# An antibody Fv against a Brevundimonas XRE family regulator

The site on this XRE family transcriptional regulator from Brevundimonas posed a mixed chemical problem. Aromatic and aliphatic side chains lay among glutamates, histidines and backbone groups on a largely helical surface. A binder had to cover the nonpolar parts while supplying partners for the polar groups it shielded from water.

Target sequence: MGWEKIIGGNLRRFRQARGMTQEGLAAEVHLDVRQIGRIERGQSFPSIGLLVHLSEILCVQPGQFFEREP

Starting Fv: VH: EVQLLESGGGLVQPGGSLRLSCAASGFIFSFAVMNWVRQAPGKGLEWVSSIYPRSGKTYYADSVKGRFTISRDNSKNTLYLQMNSLRAEDTAVYYCAGLDISSGMDVWGQGTTVTVSS VL: DIQMTQSPSSLSASVGDRVTITCRSSQRIIIALNWYQQKPGKAPKLLIFVASNLQSGVPSRFRGSGSETDFTLTISGLQPEDSATYYCQQFYSYPLTFGGGTKVEIK

Modelled complex:
């Protein structure tokens, strides 16, 4: 079960690169901060609508969420 | 019930303009990434444009850039497509489609037909 | 731009058959691929998202697989209501692109 961890790690990395807190990101996408935390820890698979929206907020292409970390 | 209802299609001459509307209900429109997708008669699906709910960032297929403008009015739960400088190859059924963040639900309208001919 | 190539363009099969539709991307899209079903005169409907995830309300006879550039939609035990055109669509990067479609007909 690797995709949740890959997506979560990328979300955390992209968020931190933008200098955003989990709370700040949650506000931008209208979610509970605990849901952002679950996604980043690989404990939840985000919906396609959420992934696409997160990609805009974080200024990445949607497919970058599936890239393995270097 | 979740619905998207397109309107504004019709017959128009080349070089003309039309504005399509898409009325949304039954989901939180202001949280949804919205899209226009078209289908020429007897052909496959073609993505036309997307607009993001908060930033309002827009994306366009190369075939429509500079001629079409996607916009949204979150207070009216309505998506728009302004189509200018229409060409025969723009003839298609135009679908409004959305991705709901909370449910992950894929929502499509019934389509509205645009015919561009002399 | 990422081109999506589907094969076959059409097929004819009997109820109960196992049907396989393929989709190939011109560039690596990892798992950023959706499958849609469209019945004549109707809007498309999402079947499979992110390569292999079954959309809610879609029968379990539909299965998506593949990654990188090569993807497959499989219908195990074809039913009369599965007569439709199927499209793959990448969402790795803009512009978003669809495959050319595969028309599935019942014999």
């Amino acid at each position: 079960m690797g995709w949740e961890k890959i997506i979560g790690g990328n979300l955390r990395r992209f968020r931190q690169a933008r200098g955003m807190t989990q709370e700040g990101l949650a506000a931008e996408v209208h979610l509970d901060v605990r849901q952002i935390g679950r996604i980043e820890r690989g404990q939840s698979f985000p919906s396609i609508g959420l992934l696409v929206h997160l990609s805009e907020i974080l200024c990445v292409q949607p497919g970058q969420f599936f890239e393995r970390e270097p | 019930e979740v619905q998207l209802l397109e309107s504004g299609g019709g017959l128009v001459q080349p070089g003309g303009s039309l504005r399509l509307s898409c009325a949304a209900s039954g989901f939180i429109f202001s949280f949804a990434v919205m899209n226009w997708v078209r289908q020429a008669p007897g052909k496959g699906l073609e993505w036309v444009s997307s607009i993001y709910p908060r930033s309002g960032k827009t994306y366009y297929a190369d075939s429509v850039k500079g001629r079409f403008t996607i916009s949204r009015d979150n207070s009216k739960n309505t998506l728009y497509l302004q189509m200018n400088s229409l060409r025969a190859e723009d003839t298609a059924v135009y679908y409004c489609a959305g991705l709901d963040i909370s449910s992950g639900m894929d929502v499509w309208g019934q389509g509205t037909t645009v015919t561009v001919s002399s | 731009d990422i081109q999506m190539t589907q094969s076959p363009s059409s097929l004819s099969a009997s109820v109960g058959d196992r049907v396989t539709i393929t989709c190939r991307s011109s560039q690596r899209i990892i798992i950023a691929l959706n499958w849609y079903q469209q019945k004549p005169g109707k809007a498309p409907k999402l079947l499979i998202f992110v390569a292999s995830n079954l959309q809610s309300g879609v029968p379990s006879r539909f299965r998506g697989s593949g990654s990188e550039t090569d993807f497959t939609l499989t219908i195990s035990g074809l039913q009369p209501e599965d007569s439709a055109t199927y499209y793959c669509q990448q969402f790795y990067s803009y512009p978003l692109t669809f495959g050319g479609g595969t028309k599935v007909e019942i014999k």

Binding was never measured, and every structure and outcome described here was predicted computationally. Binder residues are labelled HC (heavy chain) or LC (light chain) and numbered sequentially along each chain, and unlabelled residues belong to the target. Each trial was compared with the baseline, meaning the best design up to that point.

In the starting model, the LC loops gathered around W3, F66 and E67. The HC faced the stretch from S47 to E56 and also reached E28 and H30.

## The LC surface facing W3 and F66

Trial 1 introduced LC I30→N, and the design ranked far worse. The isoleucine in CDR-L1 had packed against W3, F66 and E67. Asparagine stayed against F66 and formed a hydrogen bond to E67, but lost W3. The polar bond apparently could not make up for the loss of nonpolar contact with the tryptophan.

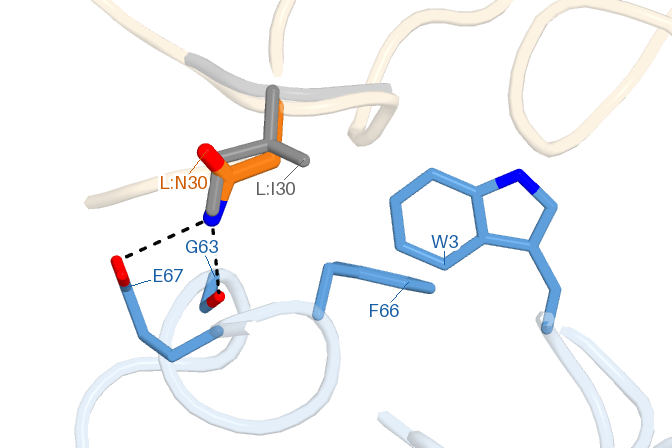
LC I30→N beside W3, G63, F66 and E67, with the old side chain in gray, the new one in orange and target residues in blue. Each close-up shows one of several predicted models, with close polar atoms joined by dashes; some don't hold up in repeat predictions, and the text doesn't count them.

In trial 2, LC N34→K was combined with LC F91→Y, and predicted affinity fell sharply. LC N34 had only grazed I48, while LC F91 in CDR-L3 had rested on F66. The variant could not be placed on the target with confidence. A charge near the nonpolar I48 may have been costly, but this trial could not separate the two mutations.

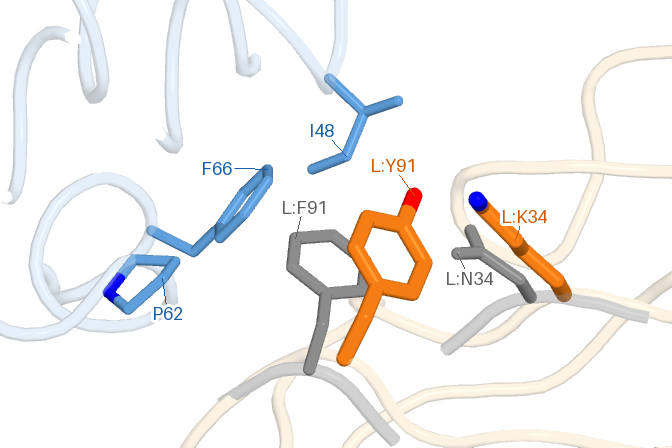
LC N34→K and LC F91→Y, shown with I48, P62 and F66.

LC F91→L, in trial 3, made the modelled interface deteriorate greatly. Leucine packed against I48 and gave up the contact with F66. Hydrophobic character alone therefore seemed insufficient, and the reach and flat face of the phenyl ring probably mattered.

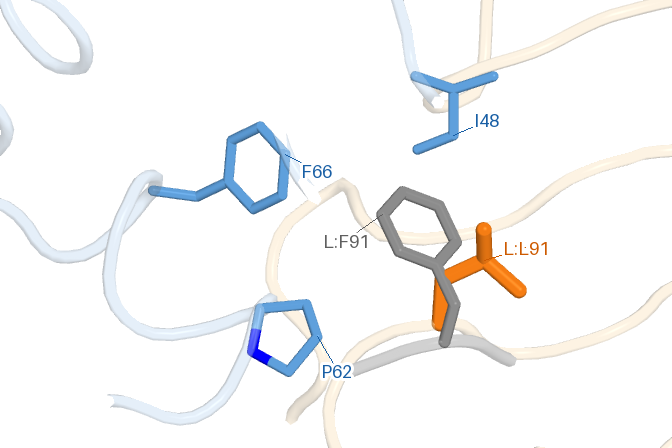
LC F91→L with I48, P62 and F66.

Trial 4 tested LC I30→L, which ranked far below the baseline. Leucine kept F66 and E67 but, like asparagine, lost W3. Because leucine and isoleucine are isomers that differ in where they branch, the result suggested that the β-branched shape helped this position to meet both aromatic rings.

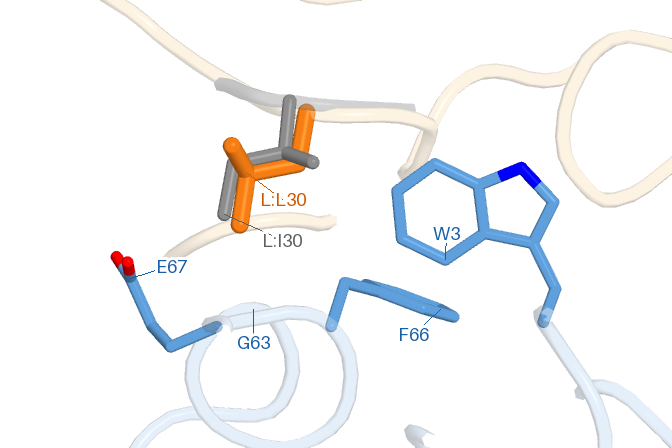
LC I30→L near W3, G63, F66 and E67.

With LC I31→R in trial 5, predicted affinity dropped steeply. This CDR-L1 isoleucine had also lain against W3 and F66, and the arginine variant gave no reliable binding geometry. A long, charged side chain was plausibly a poor substitute in a close nonpolar fit.

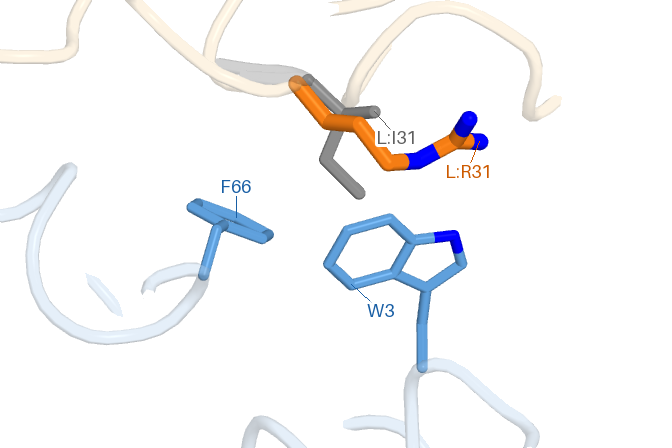
LC I31→R next to W3 and F66.

Trial 6 made the mutation LC I31→F and also ranked far worse. Again, no dependable model of the complex emerged to replace the isoleucine's contacts with W3 and F66. Since phenylalanine is nonpolar, the two substitutions together pointed to size or shape as a constraint at this position.

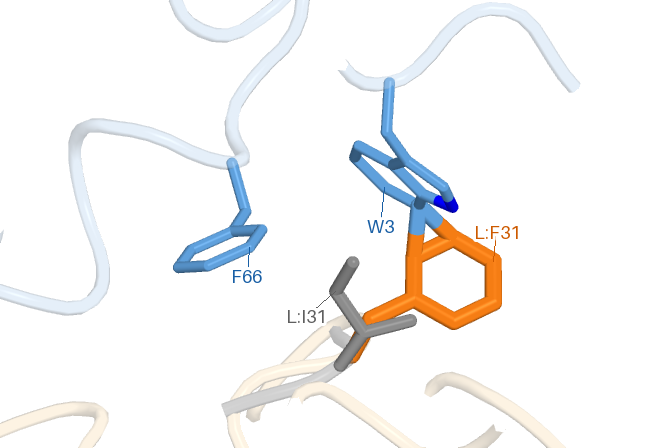
LC I31→F next to W3 and F66.

Trial 7 paired HC D100→E with LC I31→P, and the modelled interface deteriorated. In CDR-H3, the aspartate had brushed S47 and G49, whereas glutamate brushed only S47. Proline preserved the packing on W3 and F66, consistent with a compact residue fitting there. The contacts did not clearly explain the decline, and either mutation could have contributed.

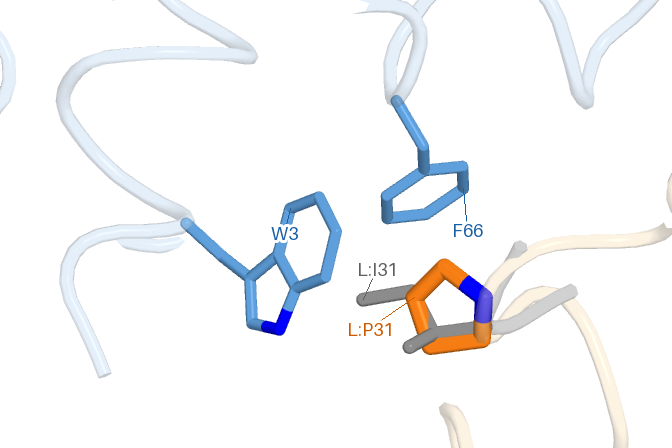
LC I31→P with W3 and F66.

On its own in trial 8, LC F91→Y ranked far worse. Tyrosine still packed on F66 as phenylalanine had, so the contacts offered no explanation. The added hydroxyl may have been crowded or left without a hydrogen-bond partner. This mutation alone could have accounted for much of the decline in trial 2.

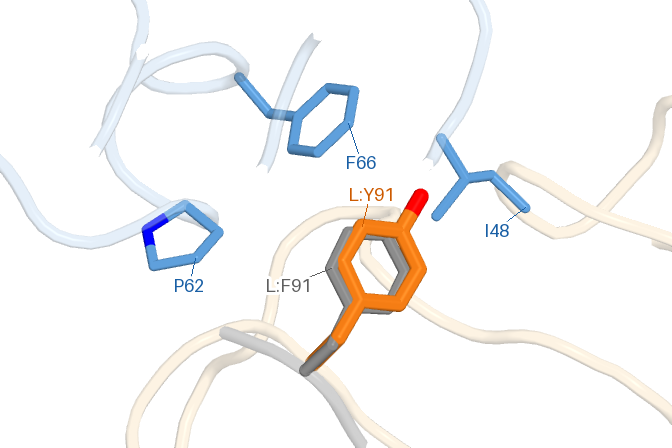
LC F91→Y with I48, P62 and F66.

## The surface from S47 to P62

Trial 9 combined HC G104→P with LC F91→N, and predicted affinity fell a long way. The CDR-H3 glycine had been in marginal contact with S47, and the phenylalanine had covered F66. The variant's placement on the target was uncertain. Losing the ring was a plausible cause, given the other substitutions at LC 91, but proline could also have distorted CDR-H3. The baseline was still the starting design.

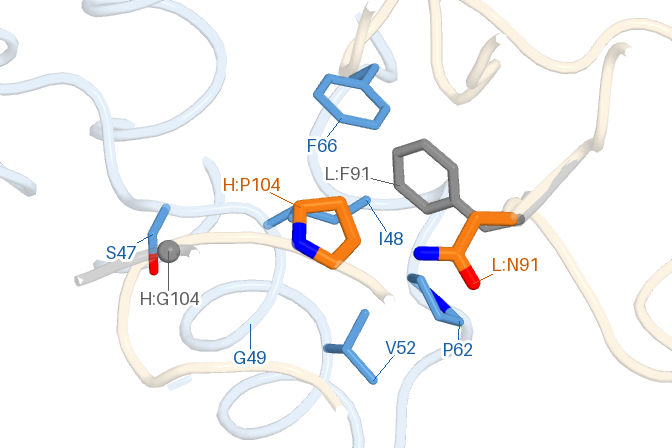
HC G104→P and LC F91→N, with the variant overlaid on the earlier design's pose, near S47, I48, G49, V52, P62 and F66.

Trial 10 introduced HC G104→Q, and predicted affinity rose. Where glycine had scarcely reached S47, glutamine packed against S47 and I48 and hydrogen-bonded to the I48 backbone. LC V50 also gained contact with I48. The side chain appeared to fill unused space, with its methylenes providing packing and its amide suited to a backbone partner. This variant became the baseline.

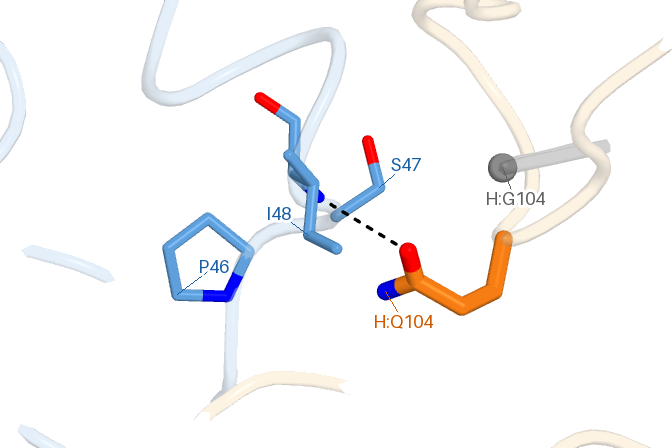
HC G104→Q beside P46, S47 and I48.

LC S93→T left the ranking essentially unchanged in trial 11. Serine in CDR-L3 had packed against Q61, and threonine kept that contact while adding a hydrogen bond to it. Such a bond may yield little when water can satisfy the same groups. The mutation was not retained.

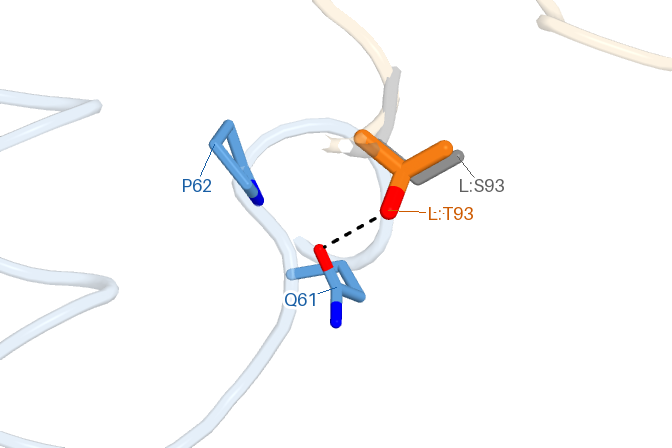
LC S93→T with Q61 and P62.

In trial 12, HC V33→R caused a large deterioration of the modelled interface. Both the original CDR-H1 valine and the arginine packed on V52, so the contacts alone did not account for the result. Arginine gained no polar partner on the target, and its bulk and charge were probably ill suited to facing a small nonpolar residue.

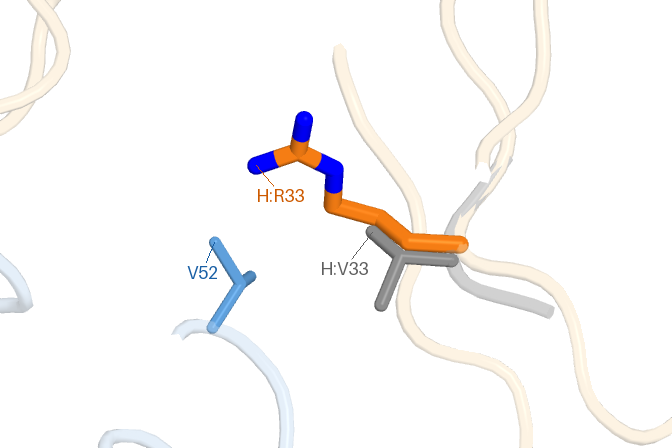
HC V33→R opposite V52.

Trial 13 brought together HC D100→H and LC L96→F, and the design ranked better. The aspartate had touched S47, G49 and L50 only lightly, whereas the histidine formed a backbone hydrogen bond with S47. In CDR-L3, leucine had made no consistent target contact, but phenylalanine packed on P62. Aromatic rings often sit well against proline, and removing a charge beside L50 may also have helped. Neither mutation was tested alone, so the credit could not be divided. Both joined HC G104→Q in the baseline.

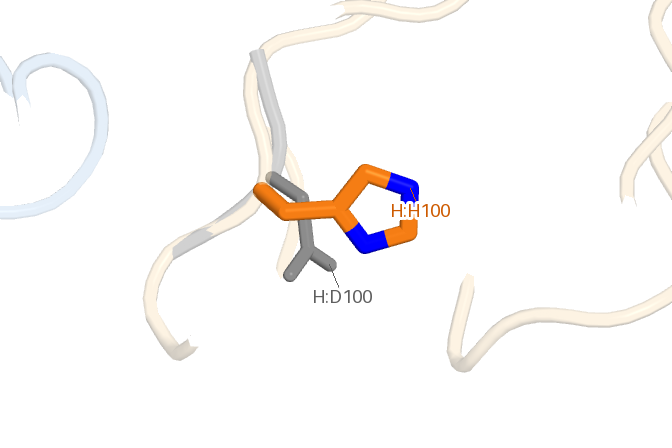
HC D100→H, with no target residue close enough to be drawn.

## CDR-H2 and CDR-L3 at H53, E56 and Q61

Predicted affinity held steady with HC S55→P in trial 14. The CDR-H2 serine had hydrogen-bonded to E56, and proline made no lasting contact with the target. HC Y59, however, gained a hydrogen bond to E56, which may have offset the loss. The baseline kept its serine.

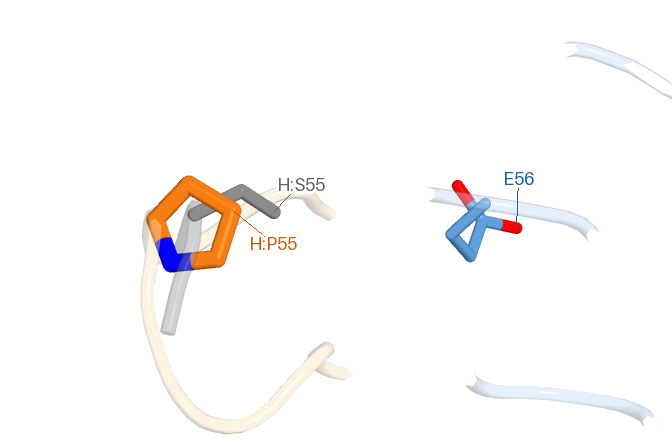
HC S55→P near E56.

Trial 15 combined HC P53→L with LC S93→T and ranked about level with the baseline. Leucine packed on H53 as proline had, and threonine again added a hydrogen bond to Q61. Because the threonine had been neutral on its own, HC 53 seemed to tolerate either nonpolar residue. Neither mutation was carried forward.

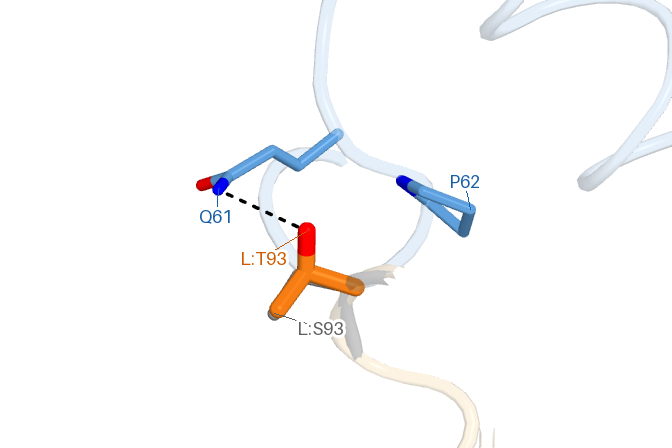
LC S93→T beside Q61 and P62.

In trial 16, HC Y52→R together with LC Y92→V lowered predicted affinity. HC Y52 had packed on V52, H53 and E56 and hydrogen-bonded to the V52 backbone. Arginine kept most of this and added a salt bridge to E56, but lost H53. At LC 92, valine preserved the packing and backbone-to-backbone hydrogen bond with G63 but lost the tyrosine's hydrogen bond to E67. The salt bridge apparently did not compensate for these losses, although the share of each mutation was unresolved. The baseline was unchanged.

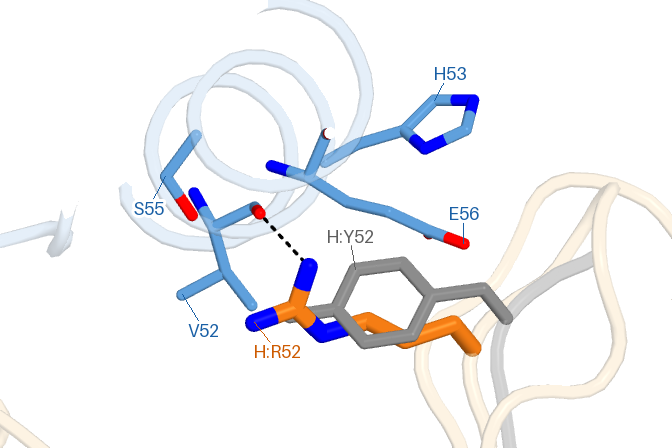
HC Y52→R with V52, H53, S55 and E56.

## The resulting interface

The best design was that of trial 13, carrying HC D100→H, HC G104→Q and LC L96→F. It ranked far better than the starting Fv, and its interface was predicted with confidence.

Final Fv: VH: EVQLLESGGGLVQPGGSLRLSCAASGFIFSFAVMNWVRQAPGKGLEWVSSIYPRSGKTYYADSVKGRFTISRDNSKNTLYLQMNSLRAEDTAVYYCAGLHISSQMDVWGQGTTVTVSS VL: DIQMTQSPSSLSASVGDRVTITCRSSQRIIIALNWYQQKPGKAPKLLIFVASNLQSGVPSRFRGSGSETDFTLTISGLQPEDSATYYCQQFYSYPFTFGGGTKVEIK

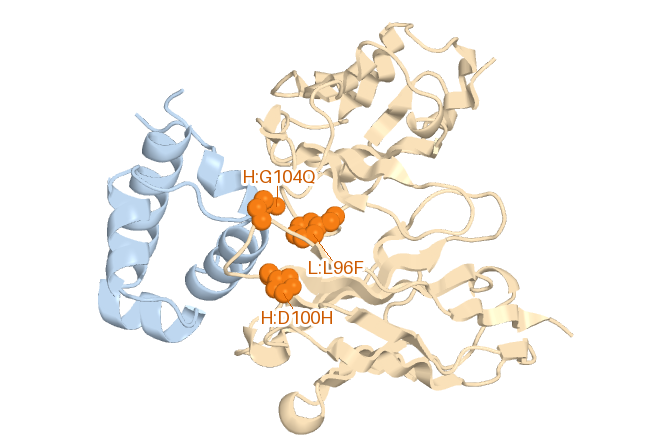
The whole final complex, with the target in pale blue, the binder in pale orange and side chains that differ from the start as orange spheres.

The predictions favored a closely fitted nonpolar surface over W3 and F66, with isoleucine at LC 30 and LC 31 and phenylalanine at LC 91. Even conservative changes, such as leucine at LC 30 or tyrosine at LC 91, were heavily penalized, as were large side chains at LC 31.

Predicted gains came from positions that had made little contact. Glutamine at HC 104 supplied packing and a backbone hydrogen bond at I48, while histidine at HC 100 and phenylalanine at LC 96, favored as a pair, engaged S47 and P62.

Elsewhere, the models favored valine over arginine at HC 33, opposite V52, and keeping the pair of tyrosines at HC 52 and LC 92. HC 53, HC 55 and LC 93 appeared more permissive. The main thing to avoid, by these predictions, was trading well-fitted packing for an extra hydrogen bond or charge.